Worked Substitutions in a Two-Helix Minibinder Against Bacteriohemerythrin

The most distinctive residue at this site on bacteriohemerythrin, from Aneurinibacillus, is a phenylalanine exposed on a helical surface otherwise crowded with lysines, glutamates and a few aliphatic side chains. Any binder placed here must satisfy both the greasy patch and the charges around it.

Target sequence: MSEEITKVEFTDDLYTGIEFVDDQHRQLIDRINMLLDAIQQNDEEFIEDTVGYVLQYTLFHFKSEENVMMRSLYEEFEMHRDQHSIFIKKMFALKMEIEESGITQALVQTLKKELLEWLIMHIQVQDKKLASIEMEAHL

Starting binder sequence: RRFRELFRMLFDRFLRLFDDYEYERERAIREGRSEEFLEEMFDEFYDKLEEFNRQFNELRRLARRAR

Structure prediction before any mutation:
């Protein structure tokens, strides 16, 4: 469906109860909202900068997530890391596309639909599952 | 123009570094290396990402000034 994302709220759906996970989720959501604001302002330099901020923090967050998977011997670790790698490469390709072709409506739709919505859904579903595993280990 | 080729070279170089990082991390995980070892690998890669960002921003600044 084509519902347009304009802002992401930190809701109970994203809250895990594990402080470092919740802190990372807040930081990532802040960067996503910065990018959505840049898109609404149609500010090409701001869009490009905030794509960078999202990418940089996502790499850090994915590393933390993978560490949890390793500690718990998470059964789907390999598939999960492959999804992380694909996402990061797509973000870099998008940055290159901006330099080659500028910011087009098609690029904005790809950014929103294929990247931001995926990232948000990833946080809501898979990261919450991992946070439950980490909560047991923390005790 | 030359700036477009320079951007492509910069992105290609970083993508190779990212691929190398992922390969080395996967290998280290298979070998059972410690979490501290893996964290140090990430820190080294993250420094390279920050260097890429600085190089990218400088190249972008130069390209825009040339307009």
């Amino acid at each position: 469906m084509s519902e347009e994302i304009t802002k992401v709220e930190f809701t109970d759906d994203l809250y895990t109860g594990i402080e470092f996970v919740d802190d990372q989720h807040r930081q990532l959501i802040d960067r996503i909202n910065m990018l959505l604001d840049a898109i609404q302002q149609n500010d090409e330099e701001f869009i490009e900068d905030t794509v960078g901020y999202v990418l940089q923090y996502t790499l850090f967050h994915f590393k933390s997530e993978e560490n949890v998977m390793m500690r718990s011997l998470y059964e789907e670790f390999e598939m999960h890391r492959d999804q992380h790698s694909i996402f990061i490469k797509k973000m870099f390709a998008l940055k290159m596309e901006i330099e080659e072709s500028g910011i087009t409506q098609a690029l904005v739709q790809t950014l929103k639909k294929e990247l931001l919505e995926w990232l948000i859904m990833h946080i809501q579903v898979q990261d919450k599952k991992l946070a439950s595993i980490e909560m047991e280990a923390h005790l | 123009r030359r700036f477009r080729e320079l951007f492509r070279m910069l992105f290609d170089r970083f993508l190779r570094l990212f691929d190398d990082y992922e390969y080395e991390r996967e290998r280290a995980i298979r070998e059972g290396r410690s979490e501290e070892f893996l964290e140090e690998m990430f820190d080294e890669f993250y420094d390279k990402l920050e260097e890429f960002n600085r190089q990218f921003n400088e190249l972008r600044r130069l390209a825009r000034r040339a307009r």

That phenylalanine is target Phe92. In the starting model, Phe11, Phe14 and Phe52 of the binder rested against it. Phe7 lay nearby on target Met96 and Glu99, while binder Arg60 and Arg64, near the end of helix 2, formed salt bridges with target Glu45, Glu48 and Asp49. All structures and binding effects described here were computed, not measured. Each variant was compared with the baseline, the best design so far, and its substitutions were carried forward only if it ranked above that baseline.

The first variant was Phe7Tyr/Glu26Arg/Glu35Asp/Leu38Met, and it was a poorer predicted binder. On helix 1, Tyr7 kept the contacts of Phe7 with target Met96 and Glu99 and added a hydrogen bond to Glu99. Arg26, like Glu26, had no lasting contact. On helix 2, Asp35 lost a faint touch on target Arg71, and Met38 only grazed Met70. Binder Phe56 also lost its contact with Glu99. These modest changes do not clearly explain the result.

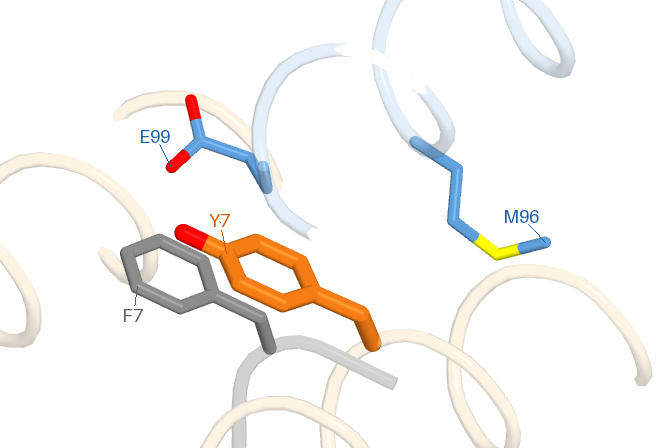
Close-up of Phe7Tyr with target Met96 and Glu99; the old side chain is gray, the new one orange and the target's residues blue. Only one of the repeated predictions is pictured each time, with dashes for its possible hydrogen bonds; a bond that most other predictions lack is treated as absent in the text.

Phe18Tyr/Glu26Pro/Ile29Met, all on helix 1, was expected to be a weaker binder than the starting design. Tyr18 held the earlier contacts with target Ile88 and Lys89 and reached Leu59 and Ser85 as well. Pro26 met Phe77 and Arg81, and Met29 met Met70, where the original residues had touched nothing steadily. Against these gains, binder Glu22 came close to target Glu66. Repulsion between those two negative charges may have contributed, but the substitutions were not separated.

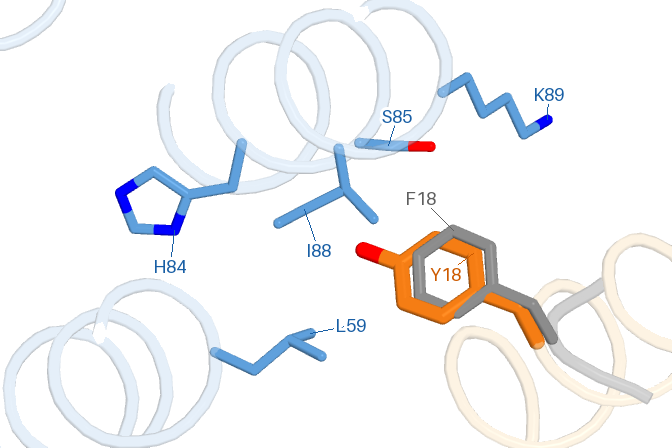
Close-up of Phe18Tyr with target Leu59, His84, Ser85, Ile88 and Lys89.

In the variant Leu15Phe/Phe45His/Tyr46Leu/Phe56Ile, the modelled interface deteriorated badly, and the binder settled in a different position. Phe15 on helix 1 gained contact with target Lys89, Ala93 and Met96. On helix 2, His45 brushed Ser85 and Leu46 lay on Lys63. Ile56, however, lost the contact Phe56 had made with Glu99 and merely grazed Lys95. The smaller, non-aromatic side chain at 56 may have anchored the helix less well, though the general movement prevents a firm assignment.

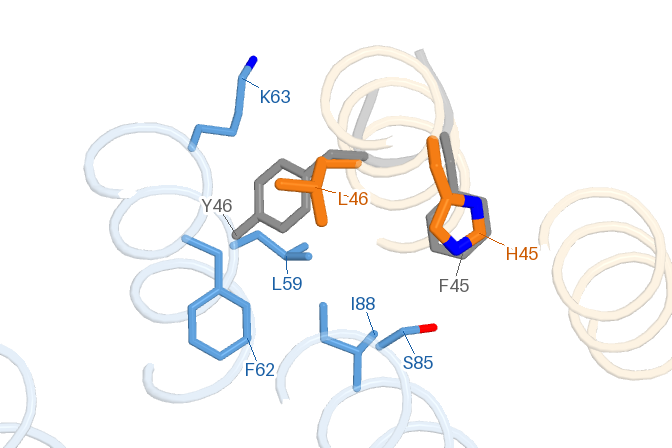
Close-up of Tyr46Leu and Phe45His, with the old binder laid onto the new pose, and target Leu59, Phe62, Lys63, Ser85 and Ile88.

Arg8Leu/Glu39Asp/Arg60Asn/Arg64His was predicted to bind far more weakly. In the baseline, Arg8 on helix 1 paired with target Glu100, while Arg60 and Arg64 on helix 2 paired with Glu48 and its acidic neighbors Asp49 and Glu45. Glu39 had no steady contact. The model did not place this variant reliably, so its new contacts cannot be read. Replacing three arginines at once probably cost attraction to an acidic surface, but no single replacement can be blamed.

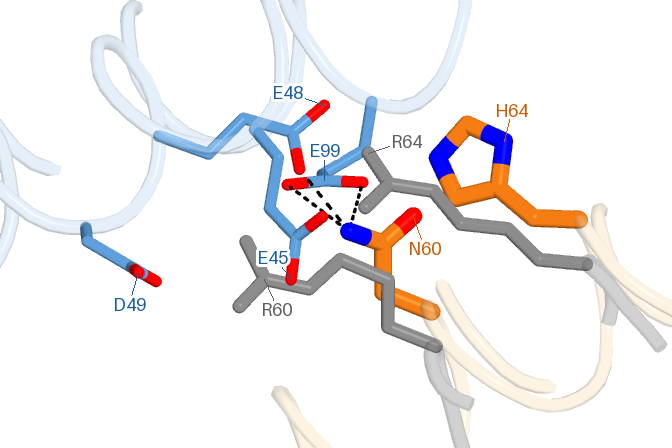
Close-up of Arg60Asn and Arg64His with target Glu45, Glu48, Asp49 and Glu99.

The next variant, Glu39Asp/Phe42Leu/Leu49Phe/Arg60Ile, stayed on helix 2 and was a much poorer predicted binder. Leu42 exchanged the contact of Phe42 with target Lys63 for contacts with Glu66 and Met70. Phe49 lay firmly on Leu59 and Ile88, and Asp39 just reached Met70. Ile60 still touched Glu48 but lost the salt bridges to Glu48 and Asp49, and the bridge from binder Arg64 to Glu45 also disappeared. Isoleucine can neither carry charge nor form side-chain hydrogen bonds, a likely handicap beside these acids.

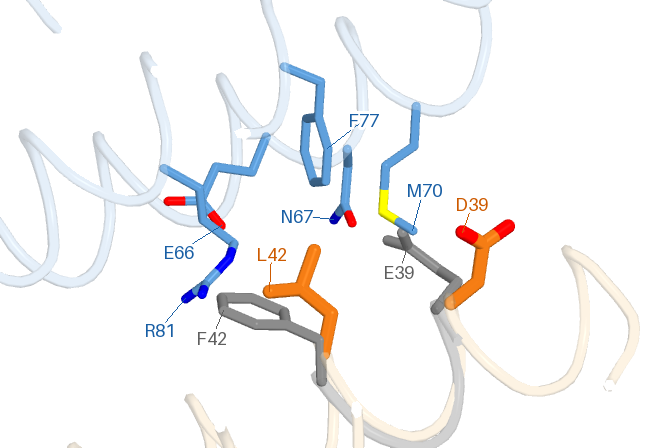
Close-up of Phe42Leu and Glu39Asp, with the old binder laid onto the new pose, and target Glu66, Asn67, Met70, Phe77 and Arg81.

Glu22Pro/Glu39Arg/Asn53Tyr/Arg64Glu was predicted to be severely damaging. Before the change, Glu22 on helix 1 had only grazed target Ser85, Asn53 on helix 2 had only grazed Gln56, and Glu39 had lacked steady contact. Arg64 had paired with Glu45 and Glu48. No trustworthy placement emerged for the variant. Reversing the charge at 64 would be expected to turn attraction into repulsion, although the other three substitutions remain possible contributors.

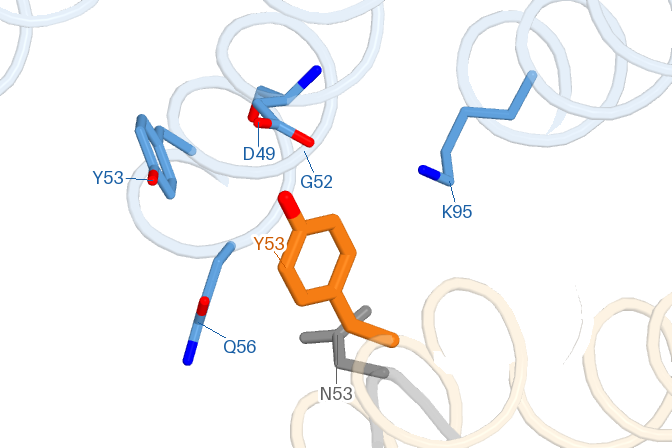
Close-up of Asn53Tyr, with the variant laid onto the earlier design's pose, and target Asp49, Gly52, Tyr53, Gln56 and Lys95.

With Glu39Arg/Tyr46Phe/Phe56Tyr/Arg64Gln, again all on helix 2, predicted binding was far weaker than the baseline's. Phe56 had lain on target Glu99 and Arg64 had paired with Glu45 and Glu48, while residues 39 and 46 had made no steady contact. Once more the variant lacked a dependable position, so the contacts leave the outcome unexplained. Glu39Arg was common to this variant and the preceding one, which makes it suspect but does not establish its effect.

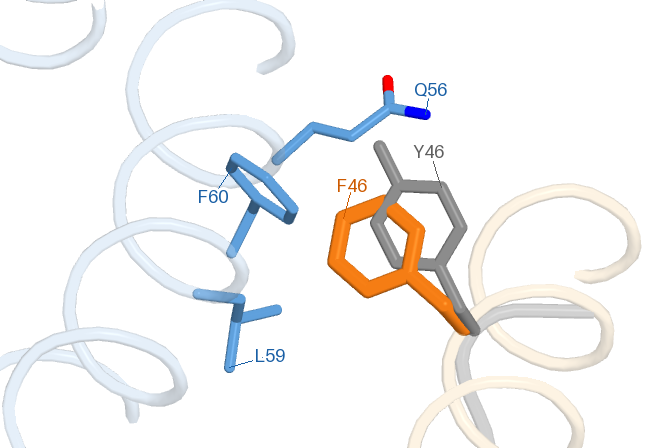
Close-up of Tyr46Phe, with the variant laid onto the earlier design's pose, and target Gln56, Leu59 and Phe60.

Ile29Lys/Leu38His/Phe42Leu was a better predicted binder, and all three substitutions entered the baseline. Lys29, late in helix 1, formed a salt bridge with target Glu78, where Ile29 had made no steady contact. On helix 2, His38 settled on Met70, and Leu42 traded Lys63 for Glu66, Asn67 and Met70. Nearby, binder Asp43 hydrogen-bonded to Asn67 and Asp47 paired with Lys63, while Arg8 lost its contact with Met96. The new opposite-charge pair at 29 probably helped, but the share owed to each substitution is unknown.

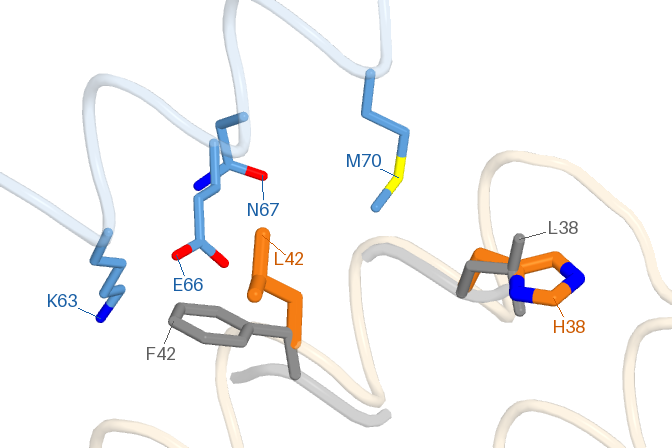
Close-up of Phe42Leu and Leu38His, with the old binder laid onto the new pose, and target Lys63, Glu66, Asn67 and Met70.

From this new baseline came Leu42Asn/Asn53Phe/Asn57Trp/Arg64His, on helix 2, which was expected to be a weaker binder. Asn42 hydrogen-bonded to target Glu66 and Asn67 and stayed on Met70. Phe53 spread over Gly52, Leu55, Gln56 and Phe92, and Trp57 over Asp49, Gly52 and Tyr53. Both new aromatics, however, gave up hydrogen bonds that the asparagines had made to Lys95, and His64 lost the salt bridge of Arg64 with Glu48. The added aromatic surface may not have repaid the lost polar contacts.

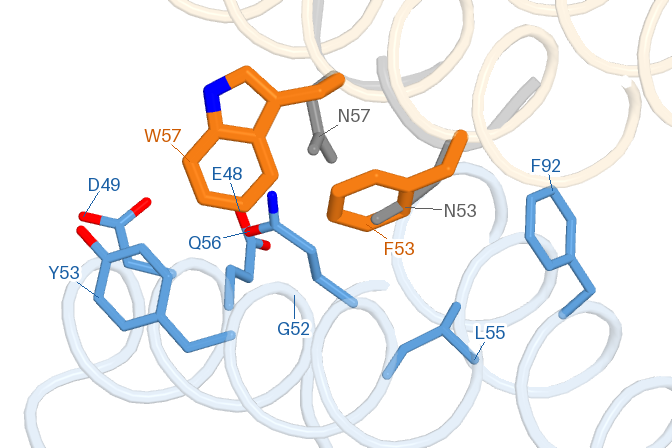
Close-up of Asn53Phe and Asn57Trp with target Glu48, Asp49, Gly52, Tyr53, Leu55, Gln56 and Phe92.

For Phe11Arg/Leu17Val/Glu50Met/Arg60Gln, the modelled interface improved, and the four substitutions were carried forward. On helix 1, Arg11 still lay on target Phe92 and Met96, and Val17, like Leu17, touched nothing steadily. On helix 2, Met50 covered Gln56, Leu59 and Phe60, where Glu50 had met only Leu59, and its backbone hydrogen-bonded to Gln56. Gln60 replaced the salt bridges of Arg60 to Glu48 and Asp49 with hydrogen bonds to Glu48, Lys95 and Glu99. Asn53 also gained hydrogen bonds to Gln56 and the backbone of Gly52. A nonpolar residue at 50 probably suited Leu59 and Phe60 better than a charged one, though its effect was not isolated.

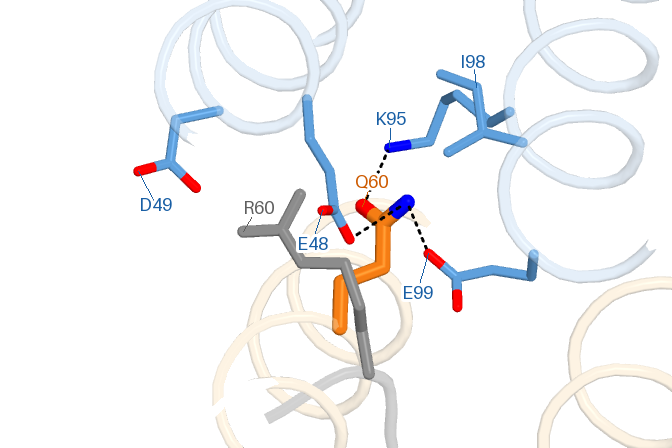
Close-up of Arg60Gln with target Glu48, Asp49, Lys95, Ile98 and Glu99.

Arg11Tyr/Phe14Met/Leu49Tyr/Phe56Asp was predicted to bind much more weakly than the updated baseline, and the binder moved on the target. Tyr11 reached target Lys95, Met96 and Glu99 but left Phe92. Met14 kept Phe92 and lost Ile88, while Tyr49 spread from Leu59 to Leu55, Gln56 and Phe92. At 56, the broad contact of phenylalanine with Phe92, Lys95, Met96 and Glu99 gave way to a salt bridge with Lys95. Asp56 also put a negative charge near Glu99, a plausible part of the penalty.

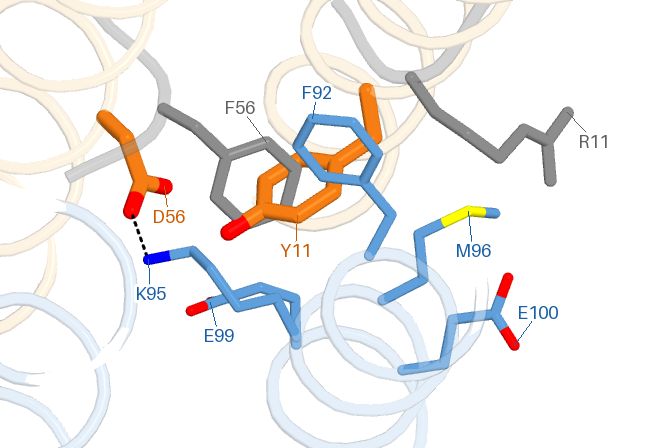
Close-up of Arg11Tyr and Phe56Asp with target Phe92, Lys95, Met96, Glu99 and Glu100.

Another helix 2 variant, Glu35Tyr/Tyr46Ser/Met50Tyr, was a poorer predicted binder. Tyr35 improved on the faint touch of Glu35, resting on target Met70 and Leu73. Tyr46 had covered Leu59, Phe62, Lys63 and Glu66 and hydrogen-bonded to Glu66; Ser46 met only Lys63. Tyr50 kept Gln56, with a hydrogen bond, but lost Leu59 and Phe60. Serine was probably too small to fill the place of tyrosine at 46, although the change at 50 also removed nonpolar contact.

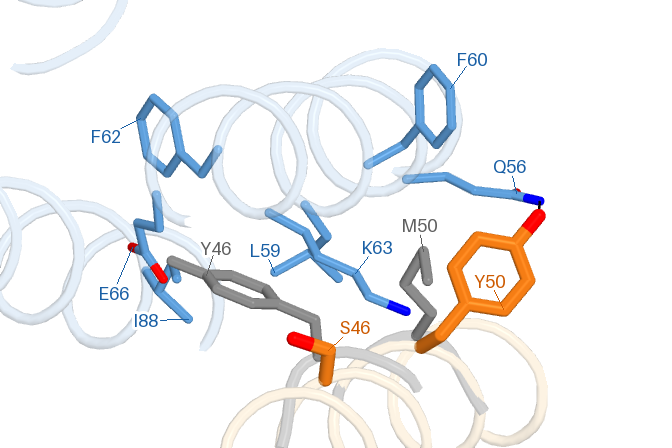
Close-up of Tyr46Ser and Met50Tyr with target Gln56, Leu59, Phe60, Phe62, Lys63, Glu66 and Ile88.

Asp43Asn/Leu49Phe/Asn57Tyr was predicted to be damaging. Asn43 preserved the contact with target Lys63 and the hydrogen bond to Asn67, and Phe49 stayed on Leu59 as Leu49 had. Tyr57 moved to Asp49, giving up Gly52 and the hydrogen bond to Lys95. Elsewhere, Arg8 gained a salt bridge with Glu100 and Phe18 lost Ile88. The missing polar contact at 57 may have mattered, but so may the loss of negative charge at 43.

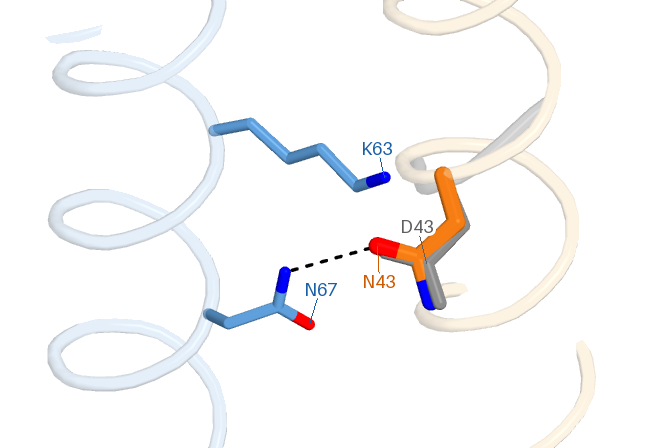
Close-up of Asp43Asn with target Lys63 and Asn67.

Expected binding was also weaker for Phe7Ile/Glu35Gln/Leu42Arg. Ile7 retained contact with target Met96 and Glu99, and Gln35 moved from Leu73 to Met70. Arg42 formed a salt bridge with Glu66 but left Asn67 and Met70 and came close to Arg81. Binder Arg11 and Phe56 both lost contact with Phe92. Repulsion between Arg42 and Arg81 may have offset the new salt bridge, though the retreat from Phe92 could also have contributed.

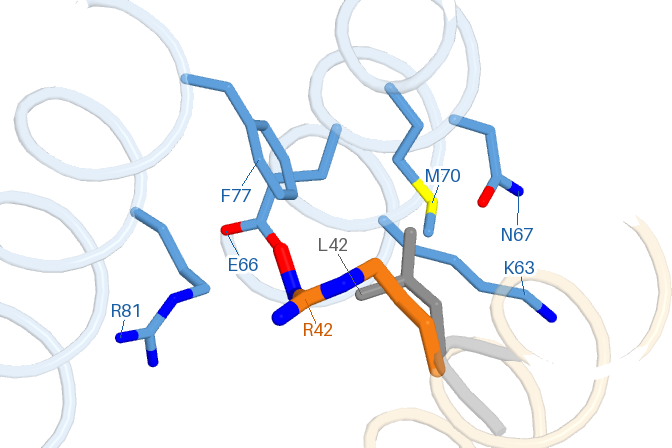
Close-up of Leu42Arg with target Lys63, Glu66, Asn67, Met70, Phe77 and Arg81.

Asp43Glu/Tyr46Phe/Phe56Tyr/Asn57Glu, four changes on helix 2, made for a weaker predicted binder. Glu43 kept its hydrogen bond to target Asn67 and gained a salt bridge with Lys63. Tyr56 retained every contact of Phe56 and hydrogen-bonded to the backbone of Lys95. Phe46 covered the same four residues as Tyr46 but lost the hydrogen bond to Glu66, and Glu57 lost the one to Lys95. Phenylalanine lacks the hydroxyl of tyrosine, which may explain part of the decline.

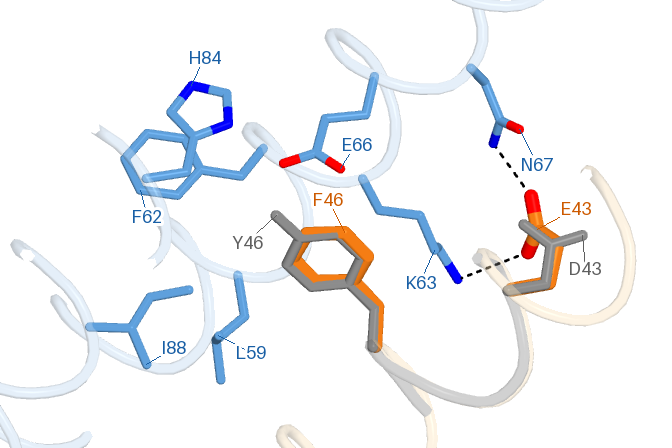
Close-up of Tyr46Phe and Asp43Glu with target Leu59, Phe62, Lys63, Glu66, Asn67, His84 and Ile88.

The modelled interface deteriorated with Leu6Lys/Phe7Leu/Phe56Leu/Asn57Ser. Lys6, like Leu6, had no lasting contact. Leu7 kept target Met96 but exchanged Glu99 for Glu100. Leu56 held Lys95 and Met96 while losing Phe92 and Glu99, and Ser57 kept its hydrogen bond to Lys95 but not its contact with Gly52. Binder Arg11 left Phe92 as well. Leucine at 56 is smaller than phenylalanine and not aromatic, which probably weakened the cover over Phe92.

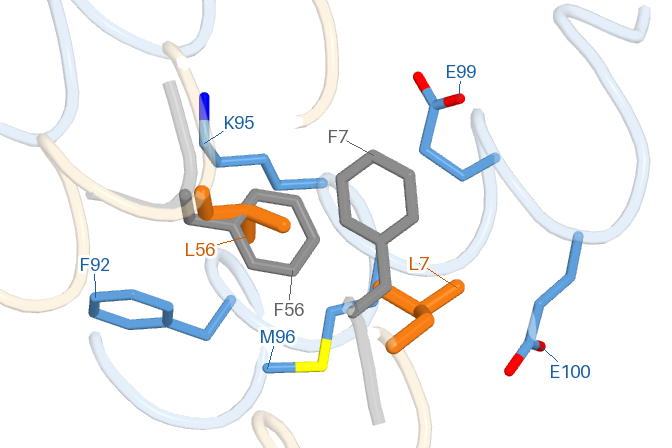
Close-up of Phe56Leu and Phe7Leu with target Phe92, Lys95, Met96, Glu99 and Glu100.

Phe7Tyr/Arg25Trp/Arg61Lys ranked below the baseline as a predicted binder. Tyr7 added hydrogen bonds to Glu100 and the backbone of Met96 in the target. On the same helix, Trp25 covered Phe77, Glu78 and Arg81 and hydrogen-bonded to Asp82, but the salt bridge of Arg25 with Glu78 was gone. Binder Lys29 lost its own bridge to Glu78. On helix 2, Lys61 grazed Asp49, much as Arg61 had. The lost positive charge near Glu78 may have outweighed the broader contact of tryptophan.

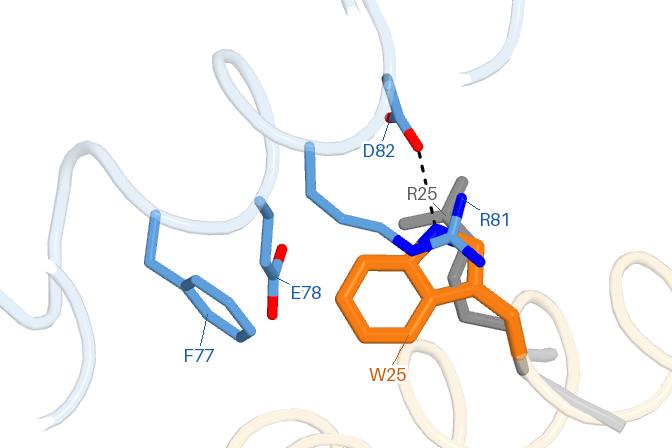
Close-up of Arg25Trp, with the old binder laid onto the new pose, and target Phe77, Glu78, Arg81 and Asp82.

Leu15Phe/Asp47Tyr/Arg64Met was predicted to be tolerated, with binding about the same as the baseline's, and it was not carried forward. Phe15 on helix 1 turned a faint touch on target Lys89 into firm contact with Lys89 and Phe92. On helix 2, Tyr47 lost the salt bridge of Asp47 with Lys63. Met64 still lay on Glu45 and Glu48 but could not keep the salt bridges to Glu45, Glu48 and Asp49. The added aromatic contact at 15 may have balanced the lost charge pairs.

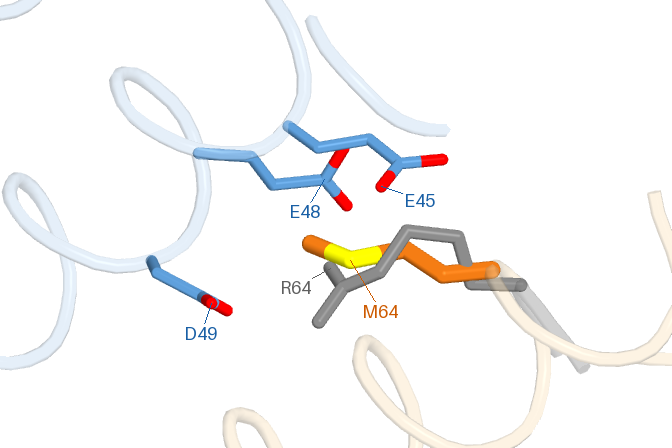
Close-up of Arg64Met with target Glu45, Glu48 and Asp49.

With Phe7His/Phe18Glu/Lys29Tyr/Glu35Leu, the design was expected to be a weaker binder. His7 kept target Met96 and Glu99, and Leu35 gained Met70. Glu18 formed a salt bridge with Arg81 and a hydrogen bond to Ser85 and stayed on Lys89, but lost Ile88. Tyr29 had no steady contact, so the pairing of Lys29 with Glu78 vanished. Binder Arg11 also left Phe92. Losing nonpolar cover at 18 and a positive charge at 29 may together have cost more than the new polar contacts returned.

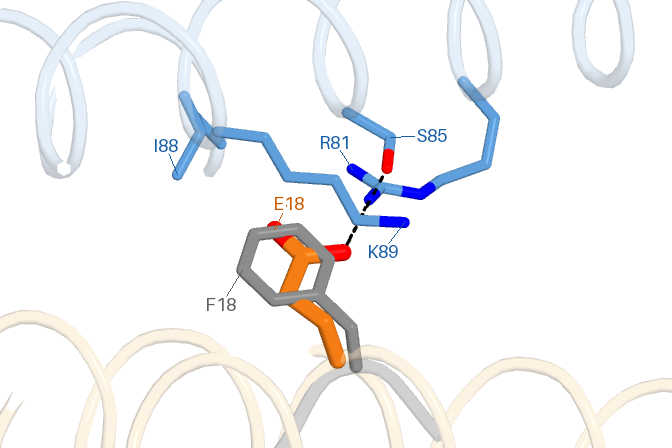
Close-up of Phe18Glu with target Arg81, Ser85, Ile88 and Lys89.

The best design overall was therefore the baseline that carried Phe11Arg, Leu17Val, Ile29Lys, Leu38His, Phe42Leu, Glu50Met and Arg60Gln. It was expected to be a much stronger binder than the starting design.

Final binder sequence: RRFRELFRMLRDRFLRVFDDYEYERERAKREGRSEEFHEEMLDEFYDKLMEFNRQFNELQRLARRAR

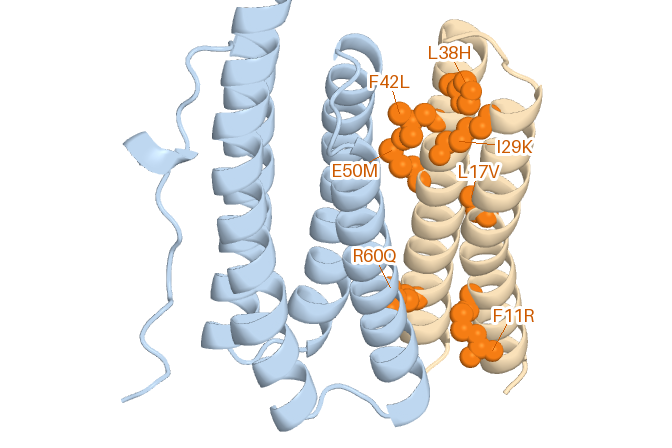
The whole final complex, with the target pale blue, the binder pale orange and the side chains that differ from the start shown as orange spheres.

Taken together, the predictions favored a binder that covers the nonpolar patches of this target and answers its charges around them. At the center, binder Phe56 served target Phe92, Lys95, Met96 and Glu99; every variant that replaced it ranked lower, with aspartate adding an unwanted negative charge near Glu99. On helix 1, phenylalanines at 7, 14 and 18 were favored over the replacements tried, and Arg11 lay across Phe92 and Met96. Around target Leu59, the predictions favored Leu49, Met50 and a tyrosine at 46 that could also hydrogen-bond to Glu66. Leu42 suited the neighborhood of Met70 better than asparagine or arginine appeared to.

Polar positions needed closer matching. Arg25 and Lys29 answered target Glu78, and Asp43 sat well by Lys63 and Asn67. Asn53, Asn57 and Gln60 were favored where hydrogen bonds reach Lys95 and its surroundings; bulky aromatics at 53 and 57 ranked lower. Arg64 paired with an acidic cluster, yet the variant with methionine there held level, so its charge may be dispensable in the right company. The predictions advised against glutamate at 64, arginine at 39 and isoleucine at 60. Most of these lessons rest on substitutions made together, so they are best read as preferences to be tested one at a time.